Engineer: A glutamate sits among the hydrophobic side chains of a mostly helical patch on bacterial TsaE, a tRNA threonylcarbamoyladenosine biosynthesis protein. That patch is the site for our nanobody.

The target sequence is MSTKKKLNLPQEFLTSSPEETYLLAKKFVRHFLAKREASAKKRGATLICLEGELGSGKTVFVQGLADGLGVKERILSPTFVIFKKFKLAGLKGTKKEKKGLVKWENFYHFDCYRINEPAELLALGFENIIVFPGNIVCLEWPQKIKKILSGEVFWLKFEIVGKNKRKIFFSKKFF

The starting nanobody is DVQLQASGGGSVQAGGSLRLSCVASQNVFDGLLAGWYRQVPGSQRERVALILGGTIFYAGSVEGRFTISRDNAKNSIYLQMNNLKPEDSAVYYCRAYKGRDYWGQGTQVTVSS

A model of the two together, with the target as the first chain:
């Protein structure tokens, strides 16, 4: 399967294994994050929202994102602590800083499953996290906090369509 | 080079009211974040009232007493502060985020017993 198309949004993907979901996330990094232009300096953090049921592949996708970003630490869903922060040294296979591109500094992994009110994220400093353009913020269960989202976000919807098969719909949403 | 100018602070007795204003040289209050923070010397700056996305949030200690408002035509946000208490004494800073993070210079509020 060497004829895969470019990633253009919106777009739907079928994966037949956790490894395919993992590799799709690494492709997402290469296509959308490694070449993101700093000319959008008015933009805050890059938000990647993962909507889907338990077991739909969201955490596997986060593991692939983290690998693509060069994170060495083990990735587990931070359901009880709400989020984890990982410092970025540079994108895998690229120079630490490229002219005209965003300098990525931190990867945040949020799990909003246990959030009852969006105000709970403010206690964690969320408003400071989402205003910094060097941050990539990945959010599981983003529907819990839609009221405090603003601007352009990547919105990925995960569906279980078979034992090892997942459907992942990539889109952008504007709030 | 957007500048935020906070004003309306002053001295008032407990139970009194003040209205803070923050005027921007360009409208930046229609972006992701607009709000008011306060700081007592030696403490961390704390959130008082915030418009984030389409939602307004208040610190629990001021809810029901303070009201944030926004007037995009005047490039301004306001903080109406009623039933003031001595613990509300602080420097109040306005903030906006629209592509960049902007902070006002602060205005002192002093509430005496």
């Amino acid at each position: 399967m060497s004829t895969k198309k470019k990633l253009n949004l919106p777009q739907e993907f079928l994966t037949s294994s956790p490894e395919e979901t993992y590799l799709l996330a690494k492709k997402f990094v290469r296509h959308f994050l490694a070449k993101r232009e700093a000319s959008a300096k008015k933009r805050g953090a890059t938000l990647i929202c993962l909507e889907g049921e338990l077991g739909s592949g969201k955490t596997v996708f986060v593991q692939g994102l983290a690998d693509g970003l060069g994170v060495k630490e083990r990735i587990l869903s931070p359901t009880f602590v709400i989020f984890k922060k990982f410092k970025l040294a540079g994108l895998k296979g690229t120079k630490k800083e490229k002219k005209g591109l965003v300098k990525w500094e931190n990867f945040y992994h949020f799990d909003c499953y246990r959030i009852n009110e969006p105000a709970e994220l403010l206690a964690l400093g969320f408003e400071n996290i989402i205003v910094f353009p060097g941050n990539i913020v990945c959010l599981e269960w983003p529907q819990k906090i839609k009221k405090i989202l603003s601007g352009e976000v990547f919105w990925l919807k995960f569906e279980i369509v078979g034992k090892n098969k997942r459907k992942i719909f990539f889109s952008k949403k504007f709030f | 080079d957007v500048q935020l100018q906070a004003s309306g602070g002053g001295s008032v007795q407990a139970g009194g009211s003040l209205r803070l204003s923050c005027v921007a040289s360009q409208n930046v209050f229609d972006g992701l974040l607009a709000g008011w923070y306060r700081q007592v010397p030696g403490s961390q700056r704390e959130r008082v009232a915030l418009i984030l996305g389409g939602t307004i949030f208040y610190a629990g200690s001021v809810e029901g007493r303070f009201t944030i408002s926004r007037d995009n035509a005047k490039n301004s946000i306001y903080l109406q502060m009623n039933n003031l208490k001595p613990e509300d004494s602080a420097v109040y800073y306005c903030r906006a985020y629209k592509g960049r993070d902007y902070w006002g210079q602060g205005t002192q509020v002093t509430v005496s017993s």

How do they meet?

Analyst: All structures and outcomes here come from computation, with effects judged from interface scores rather than experiment. Numbering runs sequentially along each chain, with no antibody scheme.

That glutamate is the target's Glu127. It forms a salt bridge with the binder's framework Arg47 and touches binder Leu33 and Leu50. In CDR1, Leu32 rests on the target's Ile130 and Ser150. In CDR2, Leu52 meets the target's Ile148, and Phe57 covers its Pro118, Ala119, Leu122 and Ile148. In CDR3, Arg95 hydrogen-bonds to the target's Asn128, and Tyr97 lies against its Gly44 and Val131.

Engineer: What does Leu32Gly/Gly53Ser/Tyr97Ile do?

Analyst: Predicted affinity decreases sharply, and the nanobody has no reliable placement. Glycine removes the side chain that met the target's Ile130, isoleucine replaces the ring beside its Val131, and serine adds bulk in CDR2 near its Leu149. Lost hydrophobic contact is a plausible cause, but the three mutations cannot be separated.

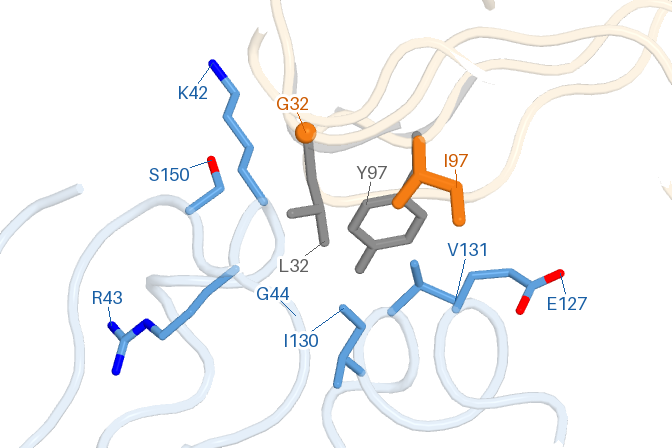
Tyr97Ile and Leu32Gly laid onto the earlier pose near target Gly44, Ile130, Val131 and Ser150, with old side chains gray, new ones orange and target residues blue. Here and below, any dashes link polar atoms that lie close in one sampled model; only those that persist from model to model count as bonds in the text.

Engineer: And Gly99Asp, in CDR3?

Analyst: The score is essentially unchanged. Gly99 only grazes the target's Lys41, Lys42 and Arg43, and aspartate only grazes Lys42. An acid might suit that basic stretch, but no salt bridge appears.

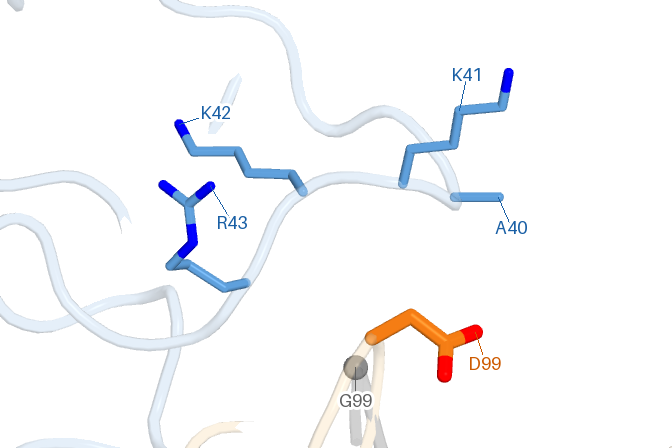
Gly99Asp beside target Lys41, Lys42 and Arg43.

Engineer: How does Thr55Gln fare?

Analyst: Predicted affinity holds level. Thr55 in CDR2 has little contact with the target's Lys147, while the longer glutamine lies against both Lys147 and Ile148. That extra reach is apparently not enough to matter.

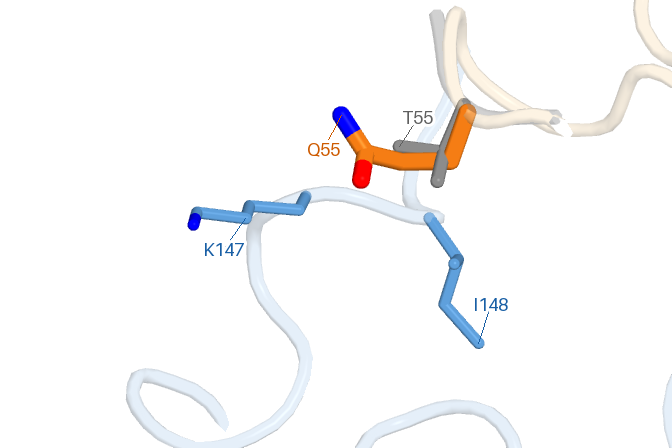
Thr55Gln with target Lys147 and Ile148.

Engineer: What about Tyr97Thr?

Analyst: It ties with the starting design, which remains the current lead. Threonine gives up the target's Gly44 but keeps Val131, suggesting that the Gly44 contact is dispensable here.

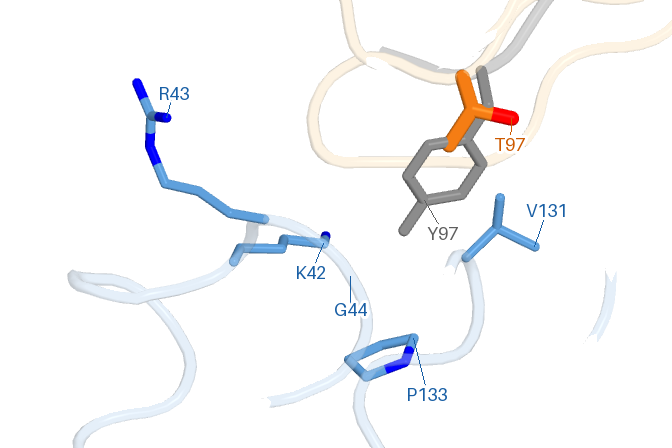
Tyr97Thr near target Gly44 and Val131.

Engineer: What happens with Leu32Ser/Leu33His/Tyr97Asp?

Analyst: This design is far inferior by the score, and no dependable complex emerges. Both CDR1 leucines, which touched the target's Ile130 and Glu127, become polar, and a charge replaces the ring at its Val131. Polar groups probably pay to shed water against such a greasy surface, though no single mutation can be blamed.

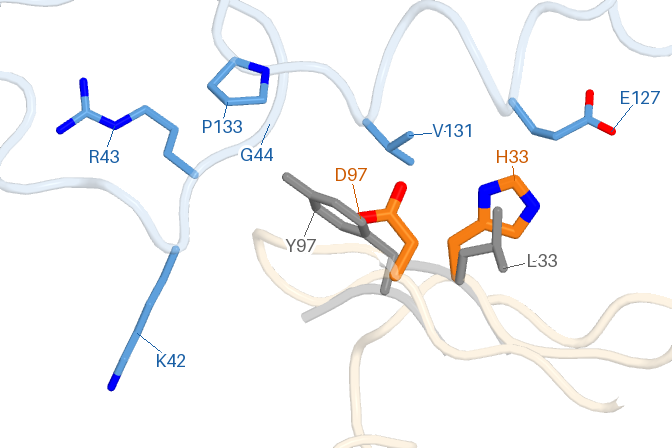
Tyr97Asp and Leu33His laid onto the earlier pose near target Gly44, Glu127 and Val131.

Engineer: And Tyr97Phe?

Analyst: Predicted affinity increases, making this the current lead. Phenylalanine touches the same target residues, Gly44 and Val131, so the contacts do not explain the gain. Perhaps the hydroxyl costs more to desolvate than it returns.

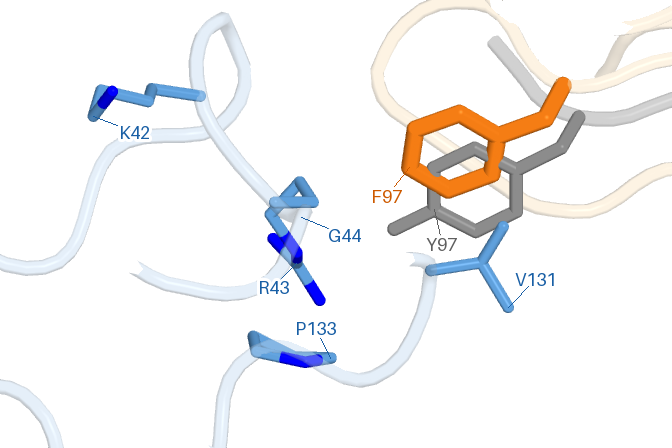
Tyr97Phe beside target Gly44 and Val131.

Engineer: What comes of adding Leu52Ile/Thr55Tyr/Gly99Glu?

Analyst: The design is superior by the score, and all three mutations carry forward. Leu52 touched only the target's Ile148, whereas Ile52 also reaches Leu122 and Glu127. Thr55, which in the preceding lead hydrogen-bonds to the target's Lys147 backbone, gives way to a ring spanning Pro118, Ala119, Leu122, Lys147 and Ile148, with a hydrogen bond to the Ala119 backbone. Glu99 settles against the target's Lys41.

Meanwhile, binder Arg47 packs against the target's Glu127, and binder Phe57 lets go of Pro118 and Ile148. Fuller coverage of the hydrophobic patch is a likely reason for the gain, but the credit belongs to the set.

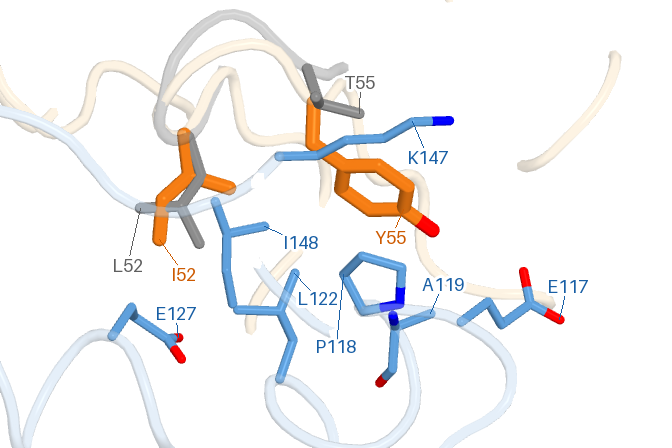
Thr55Tyr and Leu52Ile among target Pro118, Ala119, Leu122, Glu127, Lys147 and Ile148.

Engineer: How about Leu33Trp/Ile52Tyr/Phe97Asp?

Analyst: There is a large decrease in predicted affinity, and the binding mode becomes uncertain. Two bulky rings replace aliphatic side chains that touched the target's Glu127, and aspartate replaces the ring on its Val131. Crowding, a poorly placed charge or both could be responsible.

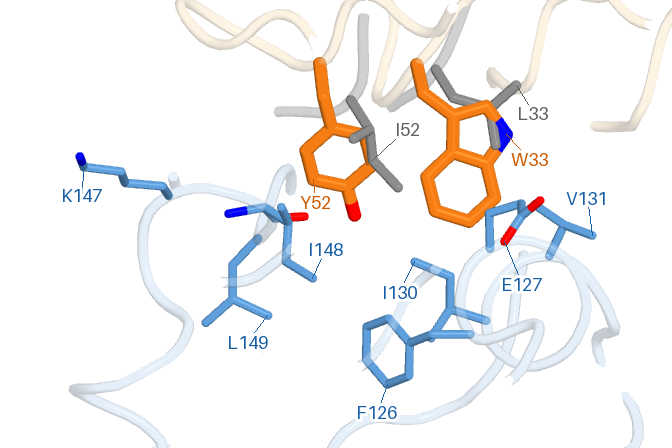
Ile52Tyr and Leu33Trp laid onto the earlier pose near target Phe126, Glu127, Ile130 and Ile148.

Engineer: What does Leu33Met do?

Analyst: It is inferior to the current lead by the score. Methionine still touches the target's Glu127, but binder Ile52 loses that residue and binder Tyr55 no longer packs against the target's Ala119. Leucine's branched shape may help seat the neighboring CDR2.

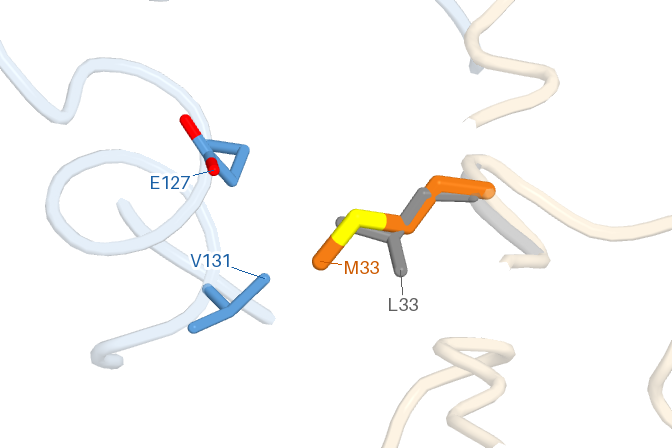
Leu33Met with target Glu127 and Val131.

Engineer: And Phe97Leu?

Analyst: Predicted affinity decreases steeply, leaving no trustworthy pose. The ring that met the target's Gly44 and Val131 is gone, and hydrophobicity alone evidently cannot replace it. Yet threonine was tolerated in the starting design, so a ring is not always required. Shape or the surrounding mutations may matter, but the contacts cannot settle it.

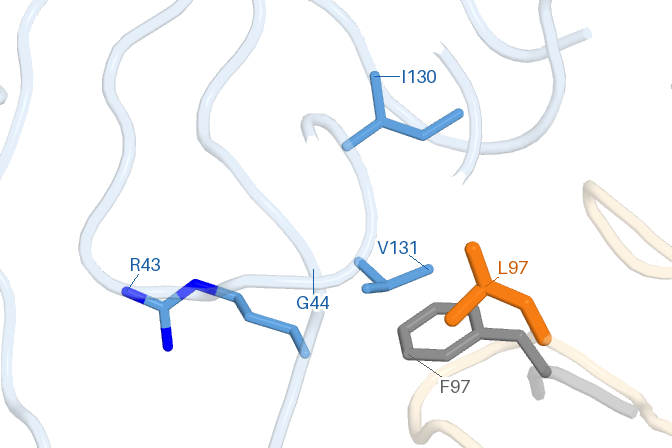
Phe97Leu near target Gly44, Ile130 and Val131.

Engineer: Where does Phe57Tyr leave us?

Analyst: With an increase in predicted affinity, so it becomes the current lead. The ring stays on the target's Ala119 and Leu122, and the added hydroxyl shows no hydrogen bond to the target. Elsewhere, binder Arg47 gains a hydrogen bond to the target's Ala123 backbone, while binder Glu99 leaves Lys41. The benefit may therefore be indirect, through a small shift in seating.

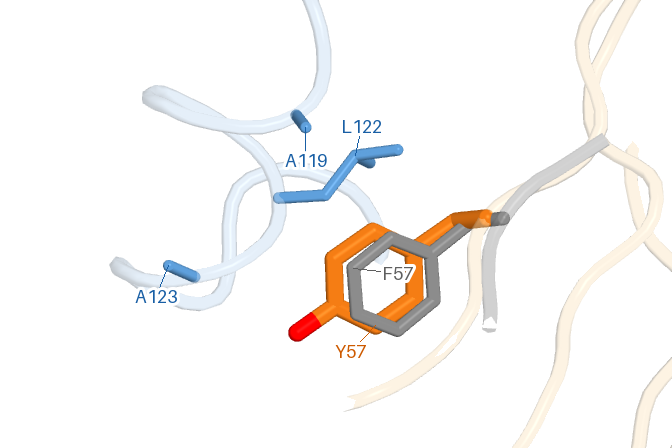
Phe57Tyr beside target Ala119, Leu122 and Ala123.

Engineer: What about Leu32Asn/Phe97Tyr/Glu99Gly?

Analyst: By the score, it is greatly inferior. Asn32 hydrogen-bonds to the target's Ser150 but abandons Ile130. Tyr97 keeps the target's Val131 and bonds to its Gly44 backbone, while position 99 remains peripheral. Binder Arg47 also loses its bond to the target's Ala123.

The new hydrogen bonds do not rescue this design. Uncovering Ile130 may be costly, but two earlier mutations are reversed at the same time, so the cause is not isolated.

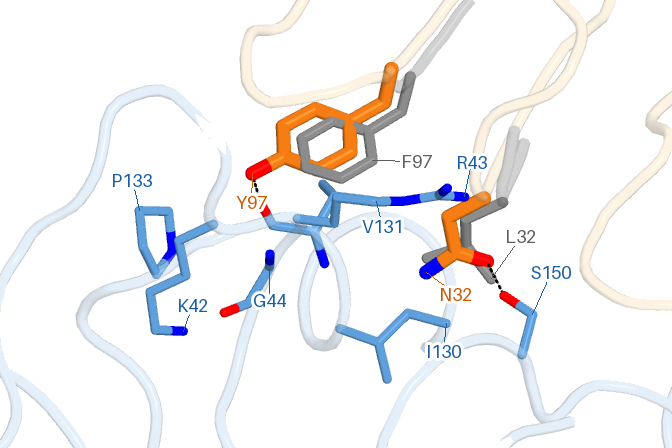
Phe97Tyr and Leu32Asn near target Gly44, Ile130, Val131 and Ser150.

Engineer: How does Leu32Tyr compare?

Analyst: Predicted affinity is about the same, and the current lead stays. Tyrosine keeps the target's Ile130 and Ser150, adds Val131 and hydrogen-bonds to the Ile148 backbone. However, binder Ile52 loses the target's Glu127, and binder Gly54 loses a backbone hydrogen bond with its Lys147. The gains and losses seem to cancel.

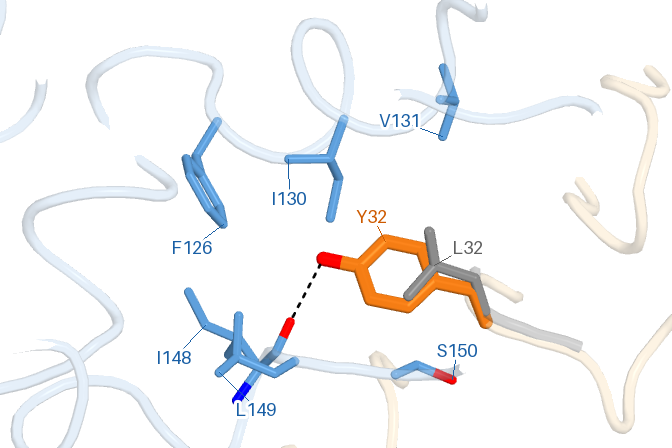
Leu32Tyr among target Ile130, Val131, Ile148 and Ser150.

Engineer: And Ile52Trp?

Analyst: Predicted affinity decreases greatly. Tryptophan keeps the target's Leu122 and Ile148 and reaches Pro118 and Phe126, but gives up Glu127. Although binder Leu50 picks up Leu122, binder Tyr55 loses both Leu122 and Ile148, and Arg47 loses its bond to the target's Ala123. The large ring appears to displace its neighbors from surface they already cover well.

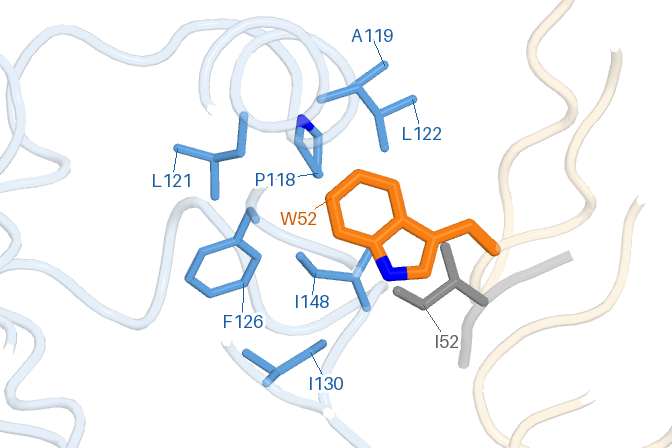
Ile52Trp among target Pro118, Leu122, Phe126 and Ile148.

Engineer: What does Tyr55Arg do?

Analyst: That design is markedly inferior by the score. Tyrosine's broad packing and its bond to the target's Ala119 vanish, and arginine puts a positive charge close to the target's Lys147. Binder Arg47 and Ile52 both lose packing against the target's Glu127, and Arg47's bond to Ala123 goes too. A new contact between binder Asp101 and the target's Val131 does not compensate. Repulsion and lost packing probably both contribute.

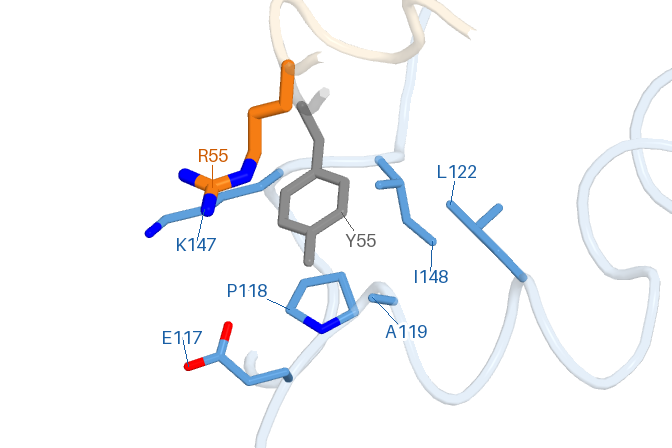
Tyr55Arg near target Pro118, Ala119, Leu122, Lys147 and Ile148.

Engineer: Which design is best overall?

Analyst: The one carrying Leu52Ile/Thr55Tyr/Phe57Tyr/Tyr97Phe/Gly99Glu. It is far superior to the start by the score, and its interface is predicted with confidence.

Its sequence is DVQLQASGGGSVQAGGSLRLSCVASQNVFDGLLAGWYRQVPGSQRERVALIIGGYIYYAGSVEGRFTISRDNAKNSIYLQMNNLKPEDSAVYYCRAFKERDYWGQGTQVTVSS

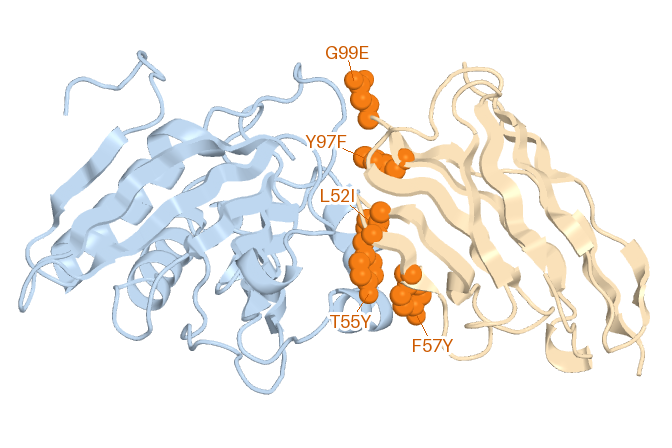
The whole final complex, with the target pale blue, the binder pale orange and side chains that differ from the start as orange spheres.

Engineer: So what does this target want from a binder?

Analyst: The predictions favor a polar anchor surrounded by well-fitted hydrophobic contacts. Binder Arg47 pairs with the target's Glu127 and bonds to the Leu122 and Ala123 backbone, while binder Tyr37 bonds to Glu127 and Arg95 to Asn128. Those binder residues are never varied, so their importance is inferred from contacts.

In CDR2, the favored combination is a compact, branched Ile52 with tyrosines at 55 and 57, covering the target's surface from Pro118 and Leu122 across to Ile148. In CDR1, position 32 suits a side chain that covers the target's Ile130, either leucine or tyrosine, and position 33 prefers leucine to methionine. In CDR3, phenylalanine at 97 does best against the target's Val131, while position 99 seems to matter little.

The predictions argue against tryptophan at 52, a positive charge at 55 beside the target's Lys147, and leucine at 97. Designs with a small or polar residue at 32, or aspartate at 97, also fare badly, though those changes appear only in combinations. An added contact can bring no predicted gain when it costs the neighboring residues theirs.